# Side-chain replacements in a nanobody against a Bacillota aspartyl protease

The target was an aspartyl protease from Bacillota, possibly a single domain of the full protein.

Target sequence: MKLELVNRLLEVEMTISYKGKTKIIDKLVIDTGAAHTLISSDIVEEIGIYFENGDPLVSAYGIGGEEYSFRKPVDFIKLGTHEIPEMKLDFGNLDDWGINGLIGLDILMNGKFIIDLEKLELVQNH

Starting nanobody: EVQLVESGGGVVQPGGSLRLSCVASRITISDKIMAWYRQTPGNQRDWLATIFPNGGAAYADSVKGRFTVSRDNAKNTVYLQMNSLRPEDTALYYCRDLRSGYWGQGTLVTVSS

The predicted pose of the binder on its target:
Amino acid sequence: MKLELVNRLLEVEMTISYKGKTKIIDKLVIDTGAAHTLISSDIVEEIGIYFENGDPLVSAYGIGGEEYSFRKPVDFIKLGTHEIPEMKLDFGNLDDWGINGLIGLDILMNGKFIIDLEKLELVQNH
Amino acid sequence: EVQLVESGGGVVQPGGSLRLSCVASRITISDKIMAWYRQTPGNQRDWLATIFPNGGAAYADSVKGRFTVSRDNAKNTVYLQMNSLRPEDTALYYCRDLRSGYWGQGTLVTVSS
């Protein structure tokens, strides 16, 4: 699938399904430095993804707990033609980041993706 | 104590340019996501631009093409280059470490004939 290079950010779209509702999320940045994928909670609120009792709270960004996210399983994600069922993703406040999320190694390694910077493509290794 | 100190504000004519600086102390910003905001009296702070550790950036529509955010990690500094300034750009300008939420004290930009 094509990557878009926007101001030195590699951007992609991804589909998320939660309890039968789907949304395509744009402005997701490929981040090989992130162990876990992080999605803006505001963007997915319309499909029912929000913090609920029992969801693990994770600290992705803050010392002292100023920036928390929650971890929640989704029905599946679809990145290009690759679909990963029952993926656990992190959701947090990305207000004023100018992006809708970070795609981390959890997705990139599960899908066995290759980042082709010459062609600006995300390619699955078969 | 972490400090963010903005500077480079001043008075400039419409169409002019200014370069703002945000110098950090007591933290290293090389791995931080940093942002610029502005505020006019009686209004909430408006987000303008965010810069990521790798130098990647995102911009609000109101400043795209006119403002450029950059970083110099060796000087522990983030910059905002403002070109083609308009009277409506008159505001107090702040930088922010998005991870910690810490704000600077601001630097005033006035665009007037």
């Amino acid at each position: 699938m094509k990557l878009e290079l926007v101001n030195r950010l590699l951007e992609v779209e991804m589909t998320i399904s939660y309890k039968g509702k789907t949304k395509i999320i744009d402005k997701l940045v490929i981040d090989t430095g992130a162990a876990h994928t992080l999605i803006s909670s505001d963007i997915v609120e319309e499909i029912g993804i929000y913090f609920e009792n029992g969801d693990p709270l994770v600290s992705a960004y803050g010392i002292g707990g100023e920036e928390y996210s929650f971890r929640k399983p989704v029905d599946f994600i679809k990145l290009g033609t690759h679909e990963i069922p029952e993926m656990k993703l992190d959701f947090g406040n990305l207000d004023d980041w100018g992006i809708n999320g970070l795609i981390g190694l959890d997705i990139l390694m599960n899908g066995k993706f290759i980042i082709d910077l010459e062609k600006l493509e995300l390619v699955q290794n078969h | 104590e972490v400090q963010l100190v903005e500077s480079g504000g001043g008075v400039v004519q419409p169409g002019g340019s200014l370069r703002l600086s945000c110098v950090a102390s007591r933290i290293t910003i090389s791995d931080k996501i940093m942002a610029w905001y502005r505020q006019t009296p009686g209004n909430q702070r408006d987000w303008l631009a965010t810069i990521f550790p790798n130098g990647g950036a995102a911009y609000a529509d109101s400043v795209k093409g006119r403002f450029t955010v950059s970083r110099d990690n060796a000087k522990n500094t983030v910059y905002l280059q403002m070109n083609s300034l308009r009277p409506e750009d008159t505001a107090l300008y702040y930088c922010r470490d998005l991870r910690s939420g810490y704000w600077g004290q601001g630097t005033l930009v006035t665009v007037s004939s």

The starting site centred on a target loop containing Asp96, Trp97, Gly98 and Ile99, together with Asn7, Arg8, Leu9 and Tyr61. It offered greasy side chains to cover and polar groups for hydrogen bonding. The nanobody met it with all three binding loops (CDRs) and with framework residues Tyr37 and Trp47, which hydrogen-bonded to target Asp96. Residues are numbered sequentially along each chain, not by an antibody scheme.

All structures and outcomes here were computed, and none was confirmed by experiment. Each design was made from the baseline, the best nanobody up to that point, and compared with it. Every replacement was in the nanobody.

## Phe52Met

Predicted binding deteriorated after Phe52Met. In the baseline, this CDR2 phenylalanine rested against target Leu9 and Ile99. With methionine, the nanobody could not be placed with confidence, so no new contacts could be read. Methionine is hydrophobic but flexible, and it may have covered these side chains less well than a rigid ring.

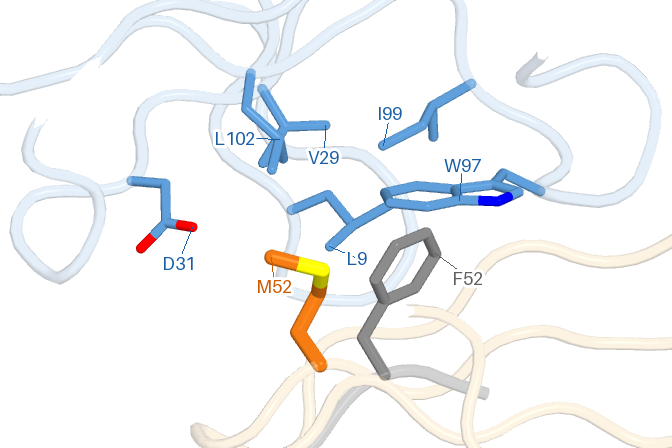
Phe52Met near target Leu9, Trp97 and Ile99, with the old side chain gray, the new one orange and target residues blue. These views use one predicted model apiece and draw its polar contacts as dashes; the text follows the consensus of the predictions, so the two can differ.

## Leu98Tyr, Ser100Gly and Gly101Ala

With Leu98Tyr, Ser100Gly and Gly101Ala in CDR3, modelled binding dropped. Leu98 had leaned on target Trp97, while the other two positions had no consistent contact. The design gave no reliable complex. Tyrosine might have crowded the interface, or the shifted glycine might have reshaped the loop, but the effects could not be separated.

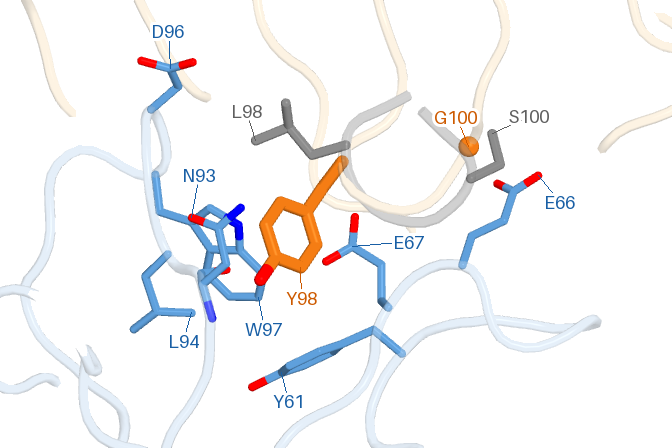
Leu98Tyr and Ser100Gly, overlaid on the baseline pose, near target Tyr61, Asp96 and Trp97.

## Phe52Gly

The Phe52Gly replacement reduced predicted affinity. It removed the whole side chain that had covered target Leu9 and Ile99, and the binding orientation became uncertain. Glycine probably left a gap over this hydrophobic patch while also loosening CDR2.

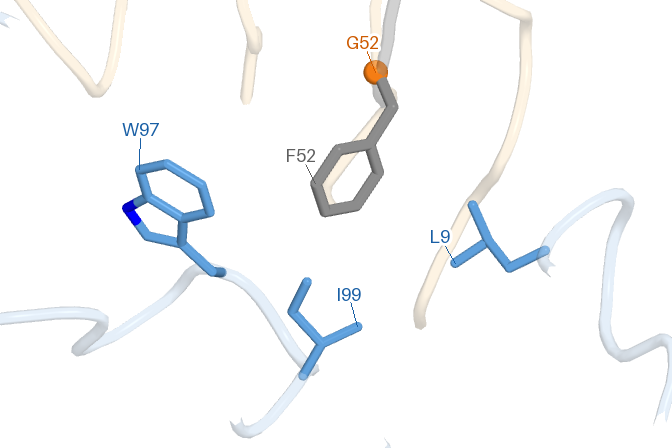
Phe52Gly, overlaid on the baseline pose, near target Leu9, Trp97 and Ile99.

## Phe52Ile

Computed binding worsened after Phe52Ile, and no dependable pose emerged. Isoleucine is chemically suited to target Leu9 and Ile99, but it is shorter than phenylalanine and branches next to the backbone. It may have lacked the reach to cover both.

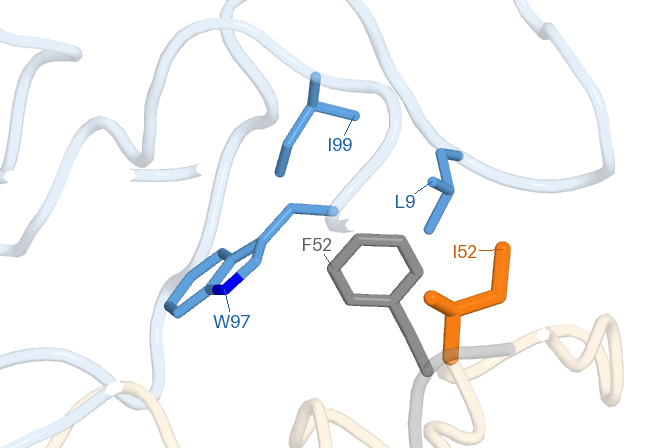
Phe52Ile beside target Leu9, Trp97 and Ile99.

## Gly56Asn

Gly56Asn was tried next, and modelled binding fell. This CDR2 glycine only grazed target Asn7, Arg8 and Leu9, but its neighbours mattered to the fit: nanobody Asn54 and Ala57 both hydrogen-bonded to the target backbone there. With asparagine the placement was unresolved, perhaps because a side chain disturbed that close approach.

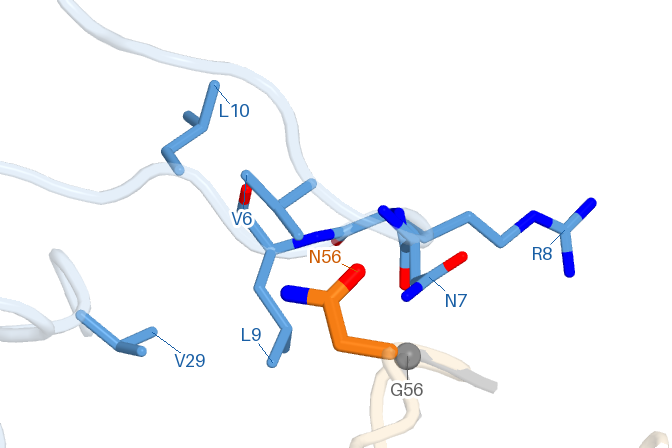
Gly56Asn, overlaid on the baseline pose, near target Asn7, Arg8 and Leu9.

## Gly56Ser

The Gly56Ser replacement lowered expected affinity. Serine is smaller than asparagine and could in principle hydrogen-bond near target Asn7 and Arg8, yet it too gave no trustworthy pose. Even a small polar group seemed hard to accommodate.

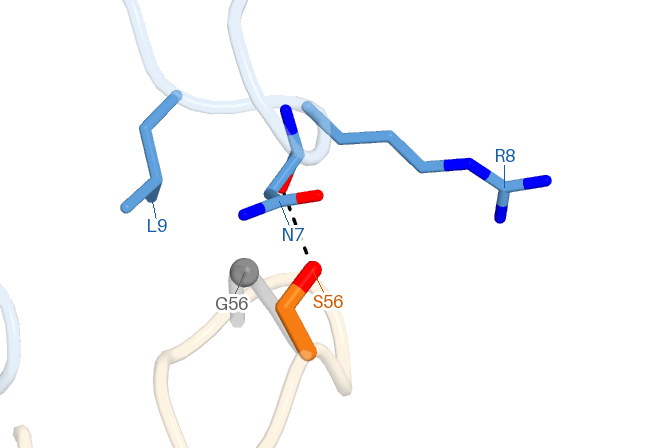
Gly56Ser beside target Asn7, Arg8 and Leu9.

## Phe52Leu

Predicted binding declined after Phe52Leu. Leucine branches at the same carbon as phenylalanine, making it a close nonaromatic substitute, but the complex was again uncertain. Target Leu9 and Ile99 appeared to need a broad, flat partner, for which hydrophobicity alone was no substitute.

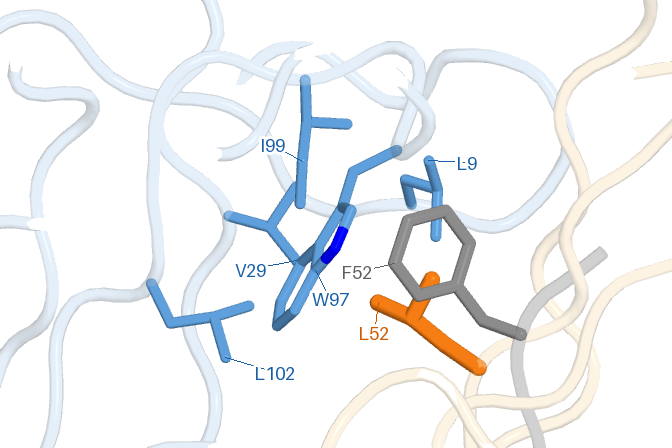
Phe52Leu among target Leu9, Val29, Trp97, Ile99 and Leu102.

## Gly56Ala

With Gly56Ala, modelled binding dropped. One added methyl group turned light contact with target Asn7, Arg8 and Leu9 into an unsettled pose. Taken with asparagine and serine, this suggested either too little room or a backbone turn that only glycine adopts easily. A residue with little direct contact can still be hard to replace.

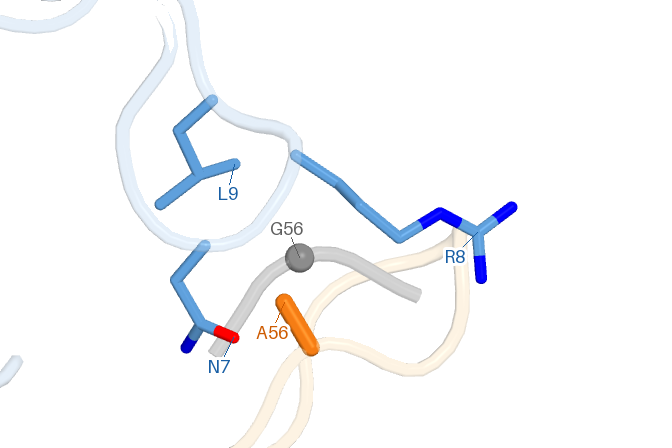
Gly56Ala beside target Asn7, Arg8 and Leu9.

## Ile33Arg

The Ile33Arg replacement greatly enhanced predicted affinity. Both residues at this CDR1 position lay against target Trp97. Arginine can cover a tryptophan ring with its long carbon chain and flat, positive tip, which may have suited the site better, although the contacts did not explain so large a gain.

Elsewhere, nanobody Tyr59 met target Asn7, nanobody Leu98 left target Trp97, and nanobody Lys64 came near the similarly charged target Lys27. Ile33Arg was carried into the baseline.

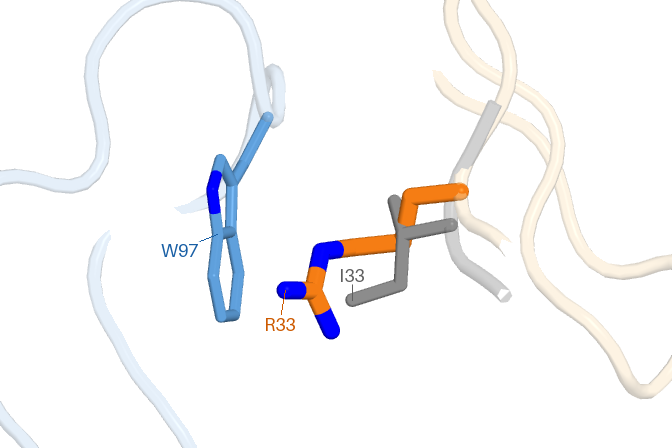
Ile33Arg against target Trp97.

## Thr50Tyr

Computed binding deteriorated sharply after Thr50Tyr. This CDR2 threonine had hydrogen-bonded to the backbone of target Asp96 while touching target Trp97. The tyrosine design had no credible pose. Its hydroxyl sits at the far end of a bulky ring, so it probably could not make the same short-range bond.

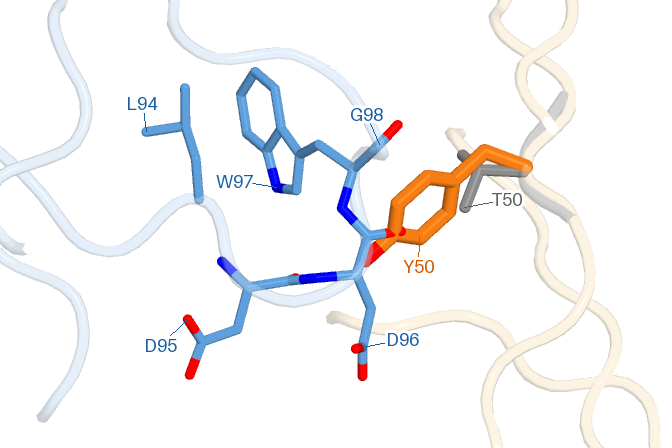
Thr50Tyr, overlaid on the baseline pose, near target Asp96, Trp97 and Gly98.

## Asp31Asn, Arg33Ile and Ala58Asn

When Asp31Asn, Arg33Ile and Ala58Asn were tried together, modelled binding fell steeply. Asp31 had made no lasting contact, Arg33 had covered target Trp97, and Ala58 had fitted against target Gly98. The complex could no longer be defined. Undoing the helpful arginine was a likely contributor, though the other replacements could also have hurt.

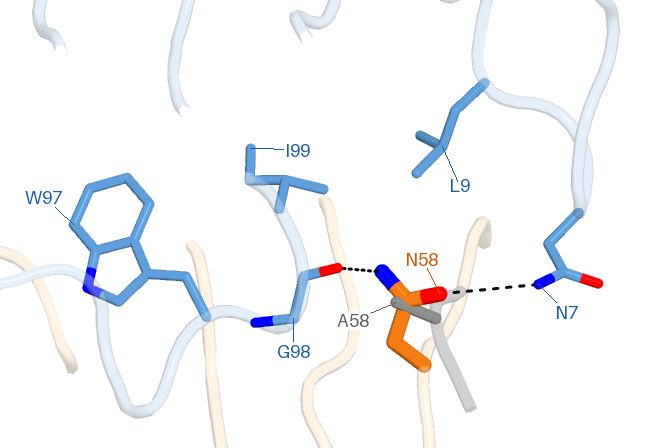
Ala58Asn near target Asn7, Trp97, Gly98 and Ile99.

## Pro53Ser, Arg99Phe and Ser100Gly

Together, Pro53Ser, Arg99Phe and Ser100Gly enhanced predicted affinity. Arg99 in CDR3 had touched target Tyr61, whereas Phe99 found no regular partner in this model. Positions 53 and 100 lacked stable contacts both before and after, so the contacts left the gain unexplained. Removing a proline and adding a glycine may have let the loops adjust, but no single replacement could take the credit. All three joined the baseline.

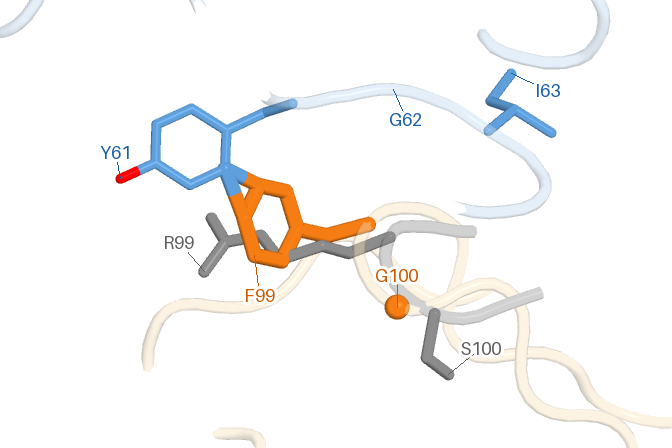
Arg99Phe and Ser100Gly near target Tyr61, Gly62 and Ile63.

## Phe52Tyr

Predicted binding deteriorated greatly after Phe52Tyr. The baseline ring now sat among target Leu9, Trp97 and Ile99, and adding a hydroxyl left the pose in doubt. Burying a polar group without a partner is costly, and the extra atom may also have crowded the patch. Aromatic character alone was apparently insufficient.

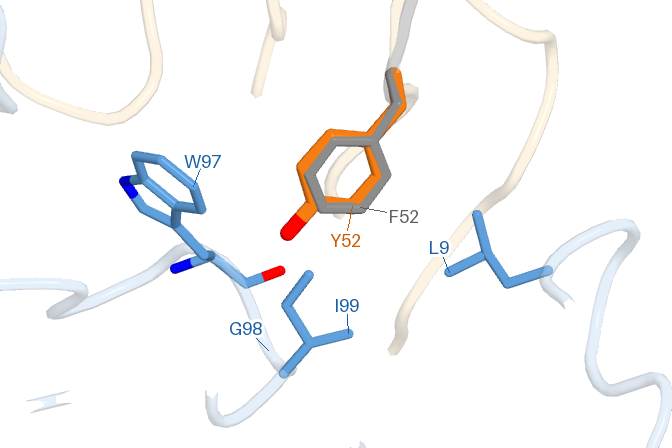
Phe52Tyr, overlaid on the baseline pose, near target Leu9, Trp97 and Ile99.

## Tyr59Trp

With Tyr59Trp in CDR2, modelled binding dropped. Tryptophan rested on target Asn7 just as tyrosine had, and nanobody Lys64 no longer lay close to target Lys27. Separating like charges should help, so these contacts did not account for the loss. Tyr59 stayed in the baseline.

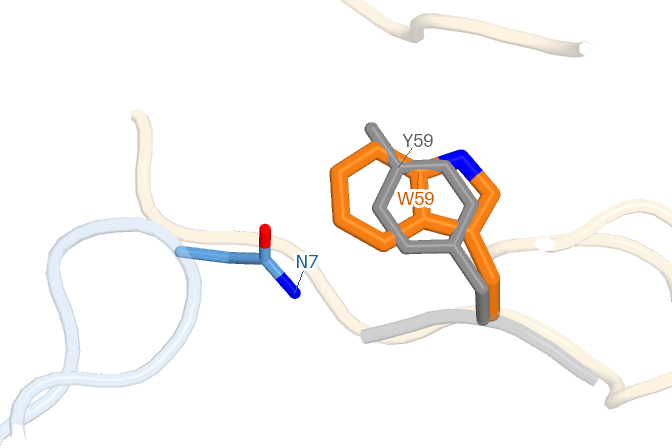
Tyr59Trp against target Asn7.

## Leu98Ala

The Leu98Ala replacement raised expected affinity and entered the baseline. Leucine had by now been pressing on target Asp96, which alanine only brushed. A bulky hydrocarbon is a poor neighbour for a carboxylate, and trimming it may have let the nanobody settle closer. Consistent with this, nanobody Ser53 and Phe99 both touched the target in the new baseline.

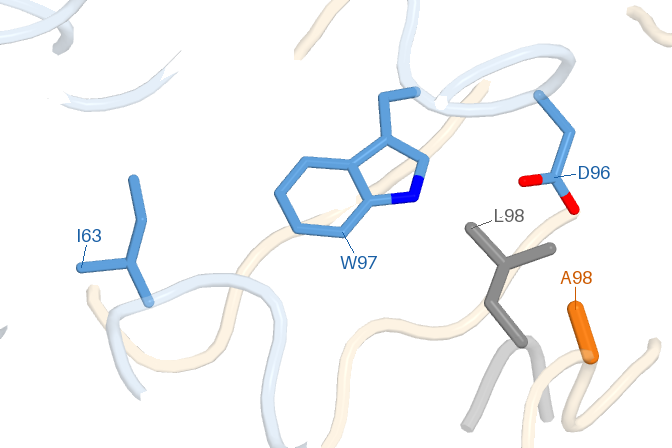
Leu98Ala near target Ile63, Asp96 and Trp97.

## Phe52Glu, Ser53Arg and Phe99Ile

Computed binding worsened greatly after Phe52Glu, Ser53Arg and Phe99Ile. In the baseline, Phe52 covered target Leu9, Ile63, Gly64, Trp97 and Ile99. Ser53 hydrogen-bonded to the backbone of target Ile63, and Phe99 lay along target Glu66, Glu67 and Tyr68. No convincing complex remained. A negative charge in the hydrophobic patch was a plausible cause, but all three replacements altered contacting residues.

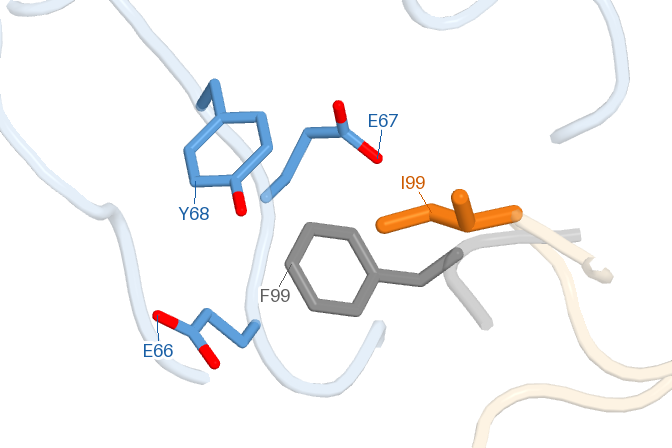
Phe99Ile, overlaid on the baseline pose, near target Glu66, Glu67 and Tyr68.

## Phe99Arg

Phe99Arg was tried alone, and modelled binding fell sharply. Arginine might seem a natural partner for target Glu66 and Glu67, yet restoring this starting residue made the pose unreliable. The phenyl ring probably served as a flat cover for the strand running to target Tyr68, which a flexible, charged chain could not match in this baseline.

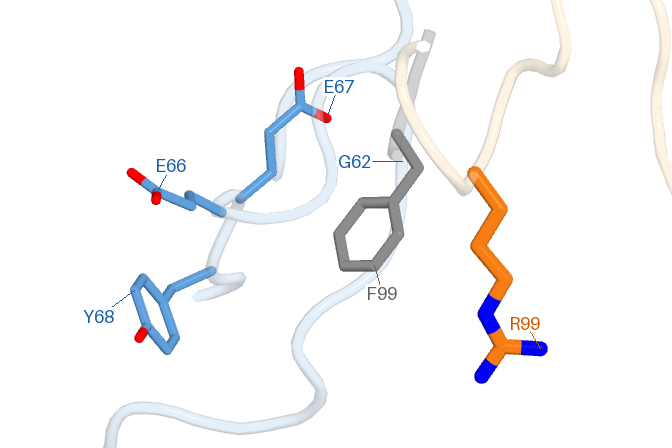
Phe99Arg near target Gly62, Glu66, Glu67 and Tyr68.

## Thr50Val

The Thr50Val replacement greatly reduced predicted affinity, leaving no well-defined complex. Valine has nearly the shape of threonine and could presumably still touch target Trp97, but it has no hydroxyl to offer the backbone of target Asp96. Together with the tyrosine result, this pointed to a precisely placed hydrogen bond at position 50.

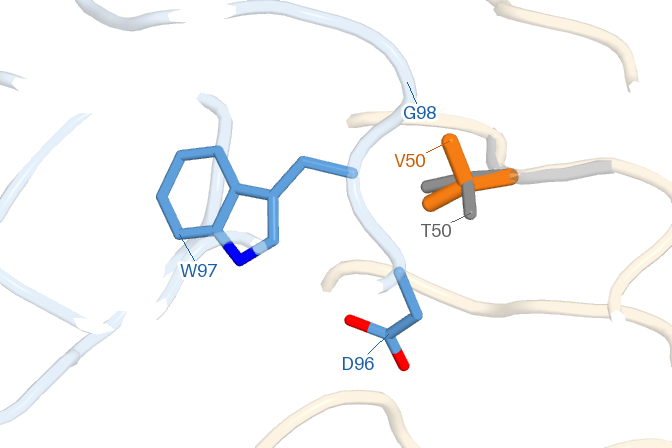
Thr50Val, overlaid on the baseline pose, near target Asp96, Trp97 and Gly98.

## Arg33Ile

Predicted binding deteriorated steeply after Arg33Ile alone. In this baseline, arginine formed salt bridges with target Glu67 and Asp96, hydrogen-bonded to the backbone of target Gly64, and lay against that glycine and target Trp97. With isoleucine, the placement was uncertain. A short, nonpolar side chain could supply neither the salt bridges nor the hydrogen bond, which likely explained the loss.

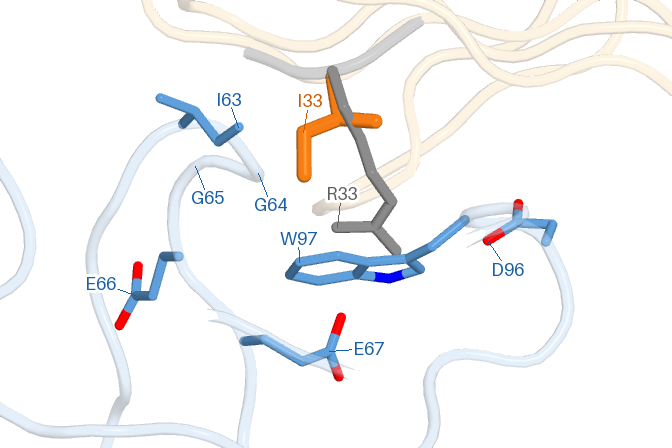
Arg33Ile, overlaid on the baseline pose, near target Gly64, Glu67, Asp96 and Trp97.

## The resulting nanobody

The best design carried Ile33Arg, Pro53Ser, Leu98Ala, Arg99Phe and Ser100Gly. Its interface was modelled with confidence, and it was predicted to bind far better than the starting nanobody.

Final sequence: EVQLVESGGGVVQPGGSLRLSCVASRITISDKRMAWYRQTPGNQRDWLATIFSNGGAAYADSVKGRFTVSRDNAKNTVYLQMNSLRPEDTALYYCRDAFGGYWGQGTLVTVSS

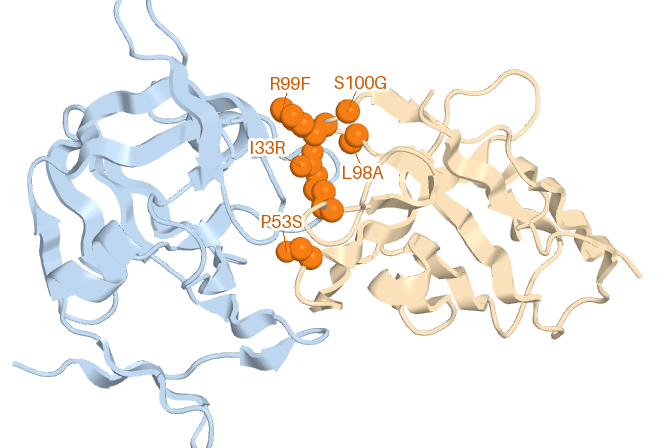
The whole final complex, with the target pale blue, the nanobody pale orange and side chains that differ from the start as orange spheres.

## What the target wants from a binder

The predictions favored a binder that surrounded target Asp96 and Trp97. Nanobody position 33 called for arginine, long enough to cover that tryptophan and charged to bridge target Asp96 and Glu67. Position 50 called for threonine's short-reaching hydroxyl. Framework Tyr37 and Trp47 also hydrogen-bonded to target Asp96, though neither was varied.

Phenylalanine was preferred at position 52, over target Leu9, Ile63, Trp97 and Ile99, and at position 99, along target Glu66 to Tyr68. Small residues suited the closer quarters: glycine at 56 and alanine at 98. Tyrosine fared better than tryptophan at 59. Nanobody Ser53 and Ala57 made backbone bonds to target Ile63 and Asn7, respectively, although their separate contributions were untested.

The predictions argued against nonaromatic residues or an added hydroxyl at 52, any side chain at 56, valine or tyrosine at 50, and bulk at 98. Positive charge was favored at 33 but not at 99, so nearby acidic residues on the target were not, by themselves, a reason to choose arginine.